Replacements in an antibody Fv designed against a Bacteroidota acetyltransferase

The target is an acetyltransferase from Bacteroidota, possibly a single domain of it: MKCGANTLITDSDWHLEDARTGKPQPIVIEDNVWLGVNVTVLKGVRIGANSVIGAHSLVVKDIPANVIAAGNPCKVIKAL

The starting Fv, with VH and VL each numbered sequentially: VH: DVQLQESGPSLVKPSQTLSLTCSVTGDSITDDSWSWIRKFPGNRLEYMGYVNFEGGAYYNPSLKSRISITRDTSKNQYYLDLNSVTTEDTATYYCANWLRGYWGQGTLVTVSA VL: DIVLTQSPATLSVTPGNSVSLSCRASQSGIIIIHWYQQKSHESPRLLIKATDERASGIPSRFSGSGSGTDFTLSINSVETEDFGMYFCQQFLSMPATFGGGTKLEIK

Modelled complex:
């Protein structure tokens, strides 16, 4: 995994009182993933192997392997 | 088809706030990020920033103390406010969705005394 | 910021001939490029997304290629409606940045 500056990976709900599970949901970053600067990856997300995530992206759902994805929310742009 | 249309004043005096509206049709603004881009005389393009699906914003650091991008999902519109303008802010302003390559027609805003 | 340098600034071509337009990024990293056409008094029109994928409705005479820091827009058999400005854009590094443009004009 390669990470840009200020990238945040969080596997916790910091809580609030409602709609929360109370326990972390794991984040899985598979092999050879590149994360740009200021990327945020939310709980429970899997990012598939070899994928590239553009800077300032917010990853709210799983990203398949072997893609370039970017944006807020993060979306697949191109297969590798 | 997604269409973006800029509106607002074409002339703004120095030191005032430039305020523009982008009206989006053919798609909801609630599920994506929506941007402002400007083109200066001489064809230089500058990415200004976006507002995201939750109302959060990204601003180009070159503008960040002066710029605000907001939205109103009930009107399907998003907005640019650029404070303390000078003649160097004279440009054609575009609303855009940069990932999908959609652009509005552009609106020329002239800053002059 | 990633600086994109487009060359040449102006490219004169006789219709029917083919051309290549260059876009070079200032630093390495993972770069992908959108290419736009803009004619006088019109909004930019997306031609090529993500370096090499033609946007919907774009004729097959347009193609994109490149990797690393060097990217090319190719137009095979230029037609009269192709004259205008062409811009490249990168967006994987923020802020997104644009090249200075290449003007394609009739020779």
């Amino acid at each position: 995994m390669k990470c840009g500056a200020n990238t945040l990976i969080t596997d916790s709900d910091w809580h609030l009182e409602d709609a929360r599970t109370g326990k972390p949901q794991p984040i899985v970053i598979e092999d050879n993933v590149w994360l740009g600067v200021n990327v945020t990856v939310l709980k429970g997300v899997r990012i598939g192997a070899n994928s590239v995530i553009g800077a300032h992206s917010l990853v709210v759902k799983d990203i398949p392997a072997n893609v370039i994805a970017a944006g807020n929310p993060c979306k697949v742009i191109k297969a590798l | 088809d997604v269409q973006l249309q800029e509106s607002g004043p074409s002339l703004v005096k120095p030191s005032q706030t430039l305020s523009l509206t982008c009206s989006v049709t053919g798609d909801s603004i609630t599920d994506d990020s929506w941007s402002w881009i400007r083109k200066f005389p001489g064809n230089r393009l500058e990415y200004m920033g976006y507002v995201n699906f939750e109302g959060g914003a990204y601003y180009n650091p070159s503008l960040k103390s002066r710029i605000s991008i907001t939205r109103d999902t009930s009107k399907n519109q998003y907005y640019l406010d650029l404070n303390s303008v000078t003649t160097e802010d004279t440009a054609t302003y575009y609303c855009a969705n940069w990932l999908r390559g959609y652009w509005g027609q552009g609106t020329l805003v002239t800053v002059s005394a | 910021d990633i600086v994109l340098t487009q060359s040449p600034a102006t490219l004169s071509v006789t219709p029917g001939n083919s051309v290549s337009l260059s876009c070079r990024a200032s630093q390495s990293g993972i770069i992908i490029i959108h290419w736009y056409q803009q004619k006088s008094h019109e909004s930019p029109r997306l031609l090529i997304k993500a370096t090499d994928e033609r946007a919907s409705g774009i004729p097959s005479r347009f193609s994109g290629s490149g990797s690393g820091t060097d990217f090319t827009l190719s137009i095979n058999s230029v037609e009269t409606e192709d004259f205008g400005m062409y811009f490249c854009q990168q967006f994987l590094s923020m802020p997104a940045t644009f090249g200075g443009g290449t003007k394609l004009e009739i020779k």

All the structures and effects that follow are computed predictions, and none has been checked by experiment.

Trial 1. We begin in CDR-H2 with VH F53M. In the parent sequence, the ring of VH Phe53 lies against the target's loop residues Leu58, Asn72 and Pro73. With the replacement, predicted binding is weaker, and we keep the phenylalanine. Methionine still reaches Leu58 and Pro73 but leaves Asn72, which also loses its hydrogen bonds from VH Tyr50 and VH Asn52. Smaller gains elsewhere do not compensate. A flat, rigid ring probably supports this loop better than a flexible chain does.

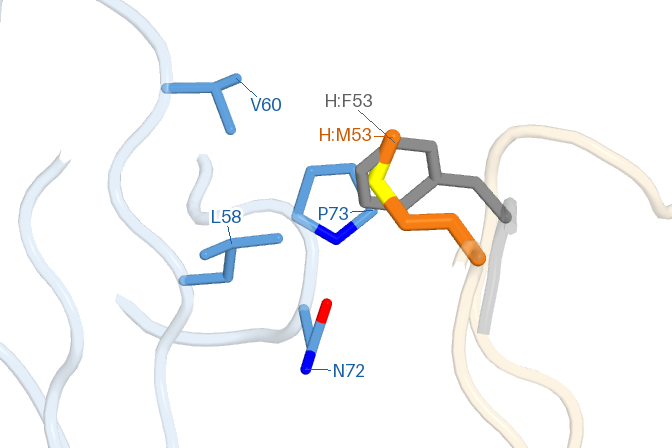
VH F53M near target Leu58, Val60, Asn72 and Pro73, with the old side chain gray, the new one orange and target residues blue. The close-ups each come from a single predicted structure, whose polar contacts are dashed; only those that persist from model to model count as bonds in the text.

Trial 2. Next is VL I32Y, in CDR-L1, where the isoleucine rests on Ile68 in a target strand. The replacement is predicted to be tolerated, with no clear gain, so the parent sequence stays. Tyrosine keeps Ile68 and extends to target Leu80, and VL Glu53 meets target Lys78. However, VH Tyr50 loses its hydrogen bond to the backbone of target His56, and these changes may cancel.

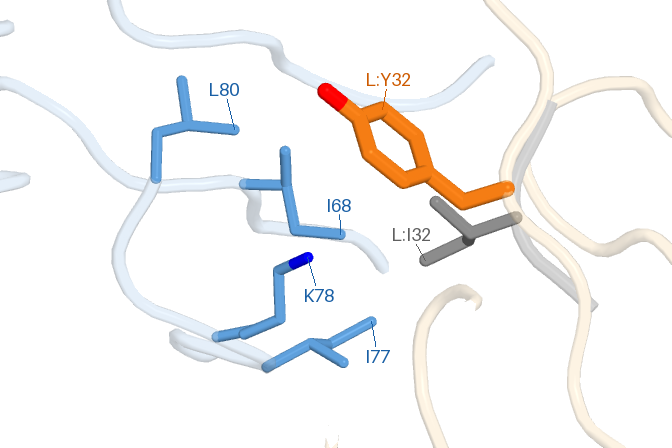
VL I32Y beside target Ile68, Ile77, Lys78 and Leu80.

Trial 3. VH D32I changes a CDR-H1 aspartate that forms a salt bridge with target Lys75. This is predicted to be severely damaging, and it is dropped. The variant cannot be placed reliably on the target, so we have no new contacts to read. Isoleucine offers nothing to a positive charge, which suggests that the salt bridge helps anchor the complex.

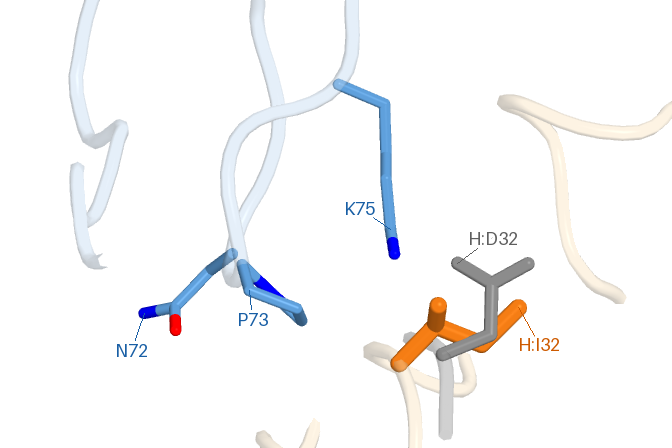
VH D32I with target Asn72, Pro73 and Lys75.

Trial 4. Back in CDR-H2, VH E54A shortens a glutamate that only grazes target Leu58. Predicted binding is essentially unchanged, and the glutamate stays. Alanine makes no lasting contact, and farther away VL Ile30 slips off target Trp34. This VH side chain seems to contribute little from the edge of the interface.

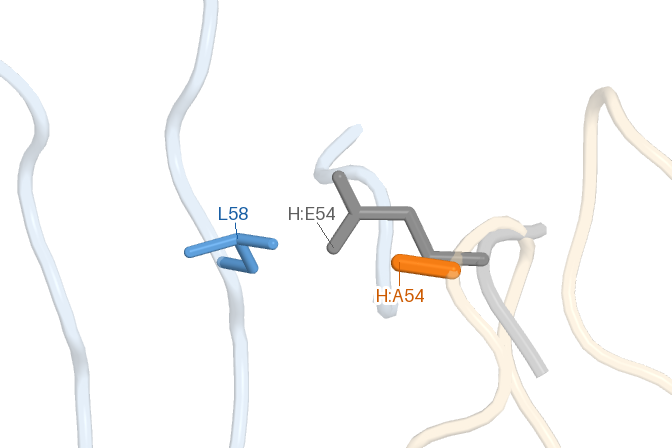
VH E54A near target Leu58.

Trial 5. In CDR-H3, VH W98Y puts a smaller aromatic in place of a tryptophan that has no persistent contact with the target. Predicted binding is stronger, and this becomes the parent sequence. The tyrosine makes no persistent contact either, but its neighbor VH Leu99 now meets target Ala70, and the backbone of VH Asp31 hydrogen-bonds to target Lys75. VH Ser33 gives up its bond to the backbone of target Asn72. The benefit is presumably indirect, with the smaller ring letting the nearby loops settle differently.

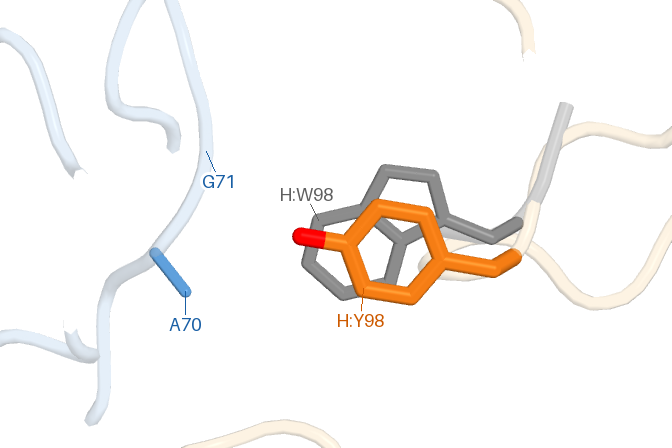
VH W98Y with target Ala70 and Gly71.

Trial 6. VL I30M alters a CDR-L1 isoleucine that sits against target Trp34 and Val52. The replacement is predicted to be tolerated but no better, and is not carried forward. Methionine touches the same residues. This hydrophobic patch appears to accept a branched or an unbranched side chain equally well.

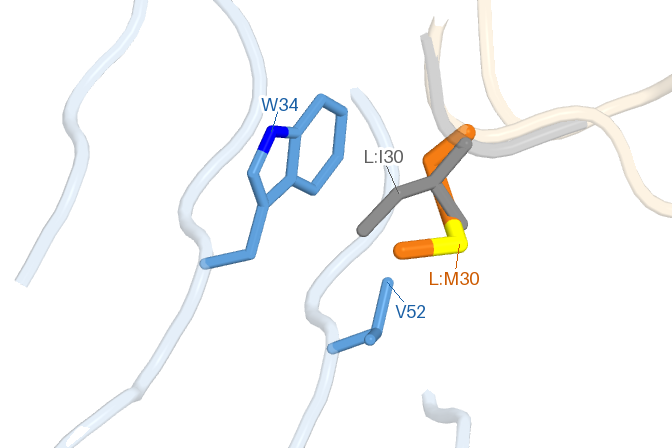
VL I30M against target Trp34 and Val52.

Trial 7. In CDR-L3 we have VL S93Y, at a serine that just brushes target Ala55. This is predicted to be advantageous, and the tyrosine joins the parent sequence. Its ring reaches target Trp34, while the adjacent VL Leu92 shifts from target Gly54 and Ile68 to Val52. The likely gain is that a large aromatic can cover tryptophan surface beyond the reach of serine.

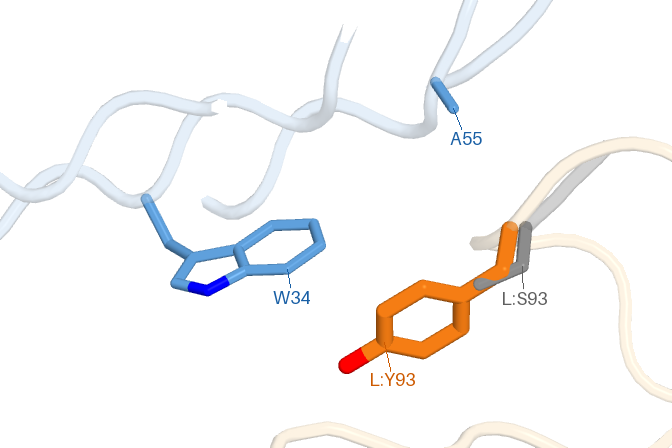
VL S93Y with target Trp34 and Ala55.

Trial 8. Here VH Y50L, VH L99F and VL I32T come together. VH Tyr50 hydrogen-bonds to the backbone of target His56 and leans on Asn72, VH Leu99 contacts target Ala70, and VL Ile32 contacts target Ile68. Predicted binding is much weaker, and none of the replacements is kept. No dependable arrangement of the complex emerges. Leucine lacks the tyrosine hydroxyl, phenylalanine may crowd the strand, and threonine offers less hydrophobic surface, but we cannot separate these possibilities.

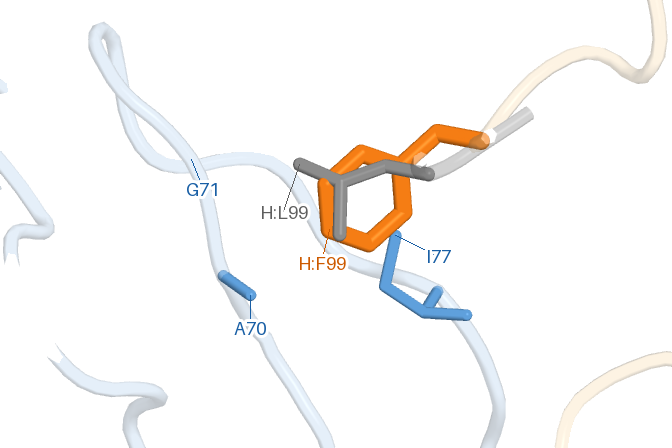
VH L99F, with the variant overlaid on the earlier design's pose, near target Ala70, Gly71 and Ile77.

Trial 9. We return to VL I30M, now with VL Tyr93 also on target Trp34. The isoleucine still contacts Trp34 and target Val52. Once again predicted binding is about the same, and the parent sequence stands. Methionine preserves those contacts, so the added tyrosine does not seem to change what this position accepts.

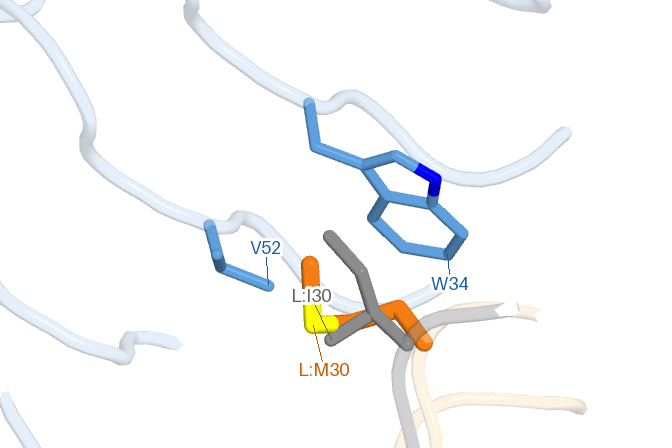
VL I30M beside target Trp34 and Val52.

Trial 10. VH F53M also returns on the current parent sequence, where the phenylalanine still spans target Leu58, Asn72 and Pro73. This time predicted binding is far weaker, and the replacement is discarded. Methionine holds only Pro73, and the bond from the VH Asp31 backbone to target Lys75 disappears. In both backgrounds methionine loses touch with Asn72, supporting the idea that the broad ring matters beyond its hydrophobicity.

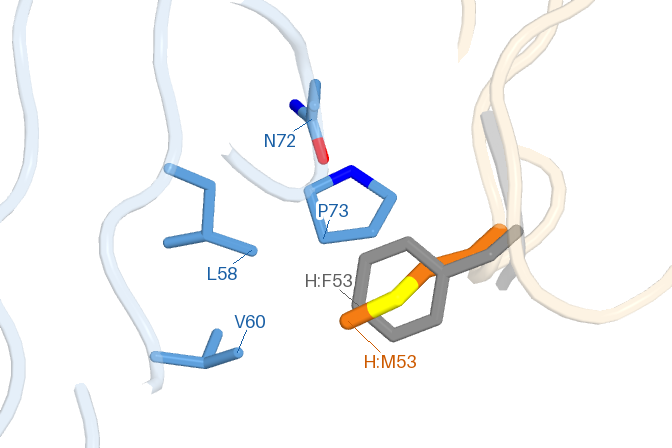
VH F53M with target Leu58, Val60, Asn72 and Pro73.

Trial 11. This trial combines VH R100V, VL H34G and VL F91Y. VH Arg100, in CDR-H3, lies close to the like charge of target Lys75. VL Phe91 presses against target Ile77, which VL His34 only skims. The combination is predicted to be highly damaging and is set aside. Its position on the target is too uncertain to interpret. Glycine could leave a cavity, and the new hydroxyl could sit poorly by Ile77. Whatever relief comes from removing the positive charge, it does not rescue this variant.

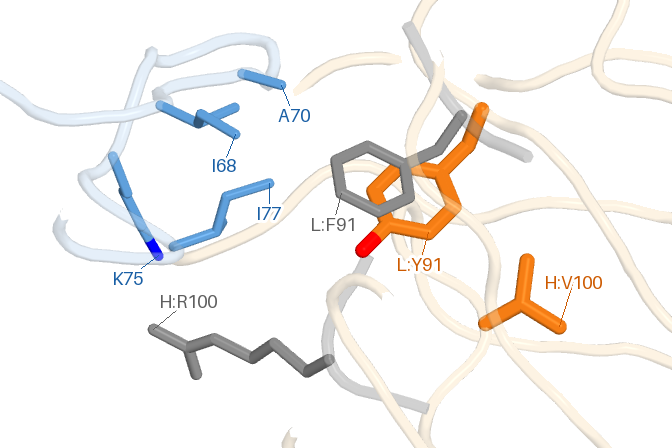
VL F91Y and VH R100V with target Ile68, Ala70, Lys75 and Ile77.

Trial 12. VH R100A changes that arginine alone, removing the positive charge next to target Lys75. Predicted binding is much weaker, so the arginine remains. Again no reliable complex is found, and the contacts do not explain why, since the only one noted for arginine looks unfavorable. It may support the shape of CDR-H3 or the pairing of VH with VL. Its loss could also account for the previous trial, which leaves the VL replacements there unjudged.

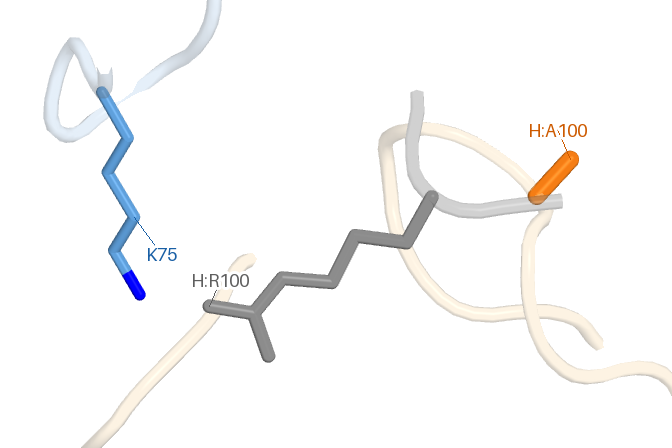
VH R100A near target Lys75, with the variant overlaid on the earlier design's pose.

Trial 13. Now we take VH D31W, VH Y50H and VH L99F together. The VH Asp31 backbone bonds to target Lys75, VH Tyr50 engages target His56 and Asn72, and VH Leu99 touches target Ala70. The set is predicted to be very damaging, and the parent sequence is retained. No trustworthy binding geometry is obtained. Tryptophan adds bulk and removes a negative charge near the lysine. Like trial 8, this variant also loses VH Tyr50 and enlarges VH Leu99, making both changes suspect without isolating either.

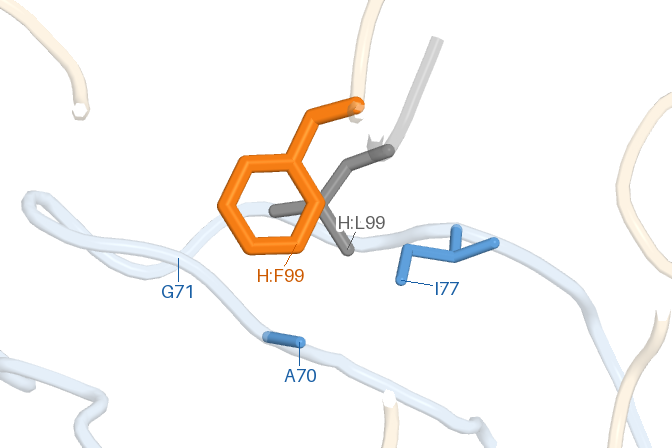
VH L99F with target Ala70, Gly71 and Ile77.

Trial 14. The replacements here are VH N52Y, VL L92F and VL M94E. VH Asn52 touches and hydrogen-bonds to target Asn72. VL Leu92 contacts target Val52 and shares a backbone hydrogen bond with Ala55, while VL Met94 lies over target Ala55 and His56. Predicted binding falls sharply, and we keep none of them. The variant finds no well-defined position on the target. The larger rings may not fit against these loops, or glutamate may be costly to bury where methionine was.

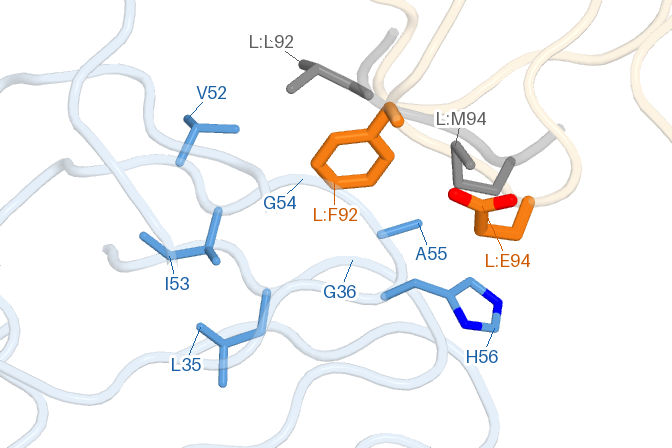
VL L92F and VL M94E among target Val52, Gly54, Ala55 and His56.

Trial 15. VH N52S is combined with VL I30M and VL I32Y. The VH asparagine hydrogen-bonds to target Asn72, while VL Ile30 covers target Trp34 and Val52, and VL Ile32 covers target Ile68. Predicted binding is stronger, and all three enter the parent sequence. Serine still touches Asn72, though without the hydrogen bond. Methionine keeps the old contacts, tyrosine adds target Leu80, and VL Leu92 regains target Gly54. The VL replacements were each neutral alone, but serine was never tried alone, so the gain could come from it or from the combination.

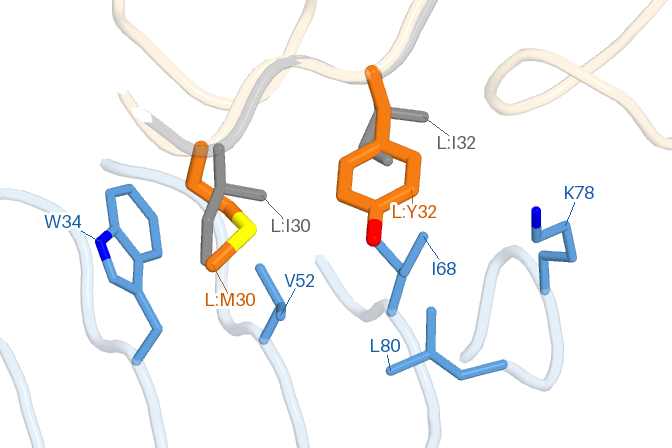
VL I30M and VL I32Y with target Trp34, Val52, Ile68, Lys78 and Leu80.

Trial 16. We turn to VH S33Q, VL M94F and VL A96P. VH Ser33 has only a glancing contact with target Asn72 and Pro73, VL Met94 lies on target Ala55 and His56, and VL Ala96 has no consistent target contact. Together the replacements are predicted to be advantageous, and they are carried forward. Glutamine reaches the backbone of Asn72 with a hydrogen bond, and phenylalanine rests on His56 while leaving Ala55. VH Phe53 gains a backbone bond to Asn72 and VL Leu92 regains target Ile68, although VH Tyr50 moves off Asn72. Proline stays clear of the target but may stiffen CDR-L3. Any of these could contribute.

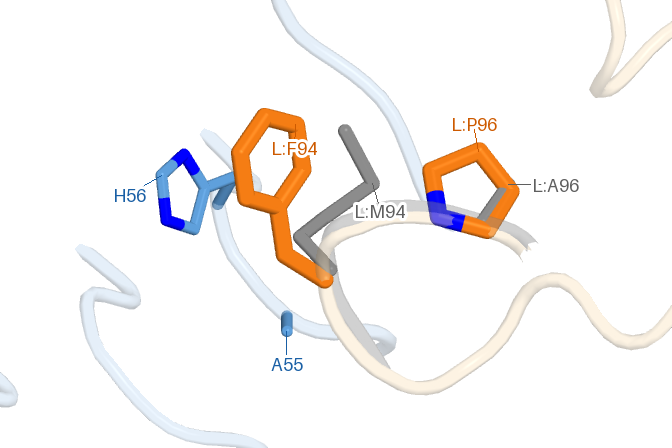
VL M94F and VL A96P near target Ala55 and His56.

That last variant is the best overall, with a confidently modelled interface and predicted binding far stronger than at the start. It carries VH S33Q, N52S and W98Y, and VL I30M, I32Y, S93Y, M94F and A96P.

The final Fv: VH: DVQLQESGPSLVKPSQTLSLTCSVTGDSITDDQWSWIRKFPGNRLEYMGYVSFEGGAYYNPSLKSRISITRDTSKNQYYLDLNSVTTEDTATYYCANYLRGYWGQGTLVTVSA VL: DIVLTQSPATLSVTPGNSVSLSCRASQSGMIYIHWYQQKSHESPRLLIKATDERASGIPSRFSGSGSGTDFTLSINSVETEDFGMYFCQQFLYFPPTFGGGTKLEIK

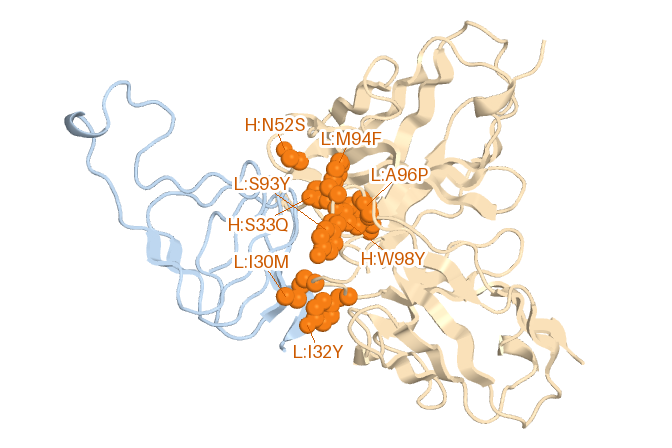
The whole final complex, with the target pale blue, the Fv pale orange and the side chains that differ from the start as orange spheres.

So what does this target want? At its strand lysines, the predictions favor acidic partners: VH Asp32 for Lys75, and VL Asp52, which was never varied, for Lys78. At the target's Asn72–Pro73 loop they favor the aromatic ring of VH Phe53, and the best design adds a long hydrogen-bonding side chain at VH 33 and a small one at VH 52.

Across the rest of the site, the predictions favor broad hydrophobic coverage. VL Tyr93 and either methionine or isoleucine at VL 30 cover target Trp34, and VL Tyr32 spans target Ile68 and Leu80. VL Phe91 and VH Leu99 meet target Ile77, VL Leu92 lies along target Val52 to Ala55, and VH Tyr50 and VL Phe94 contact target His56. Just behind the interface, tyrosine is preferred to tryptophan at VH 98.

The predictions argue against removing the charge at VH 32, trading the ring at VH 53 for methionine, or trimming VH Arg100 because its charge looks misplaced. With less certainty, since these changes came only in groups, they also discourage replacing VH Tyr50, adding bulk at VH 52, VH 99 or VL 92, and placing an acid at VL 94.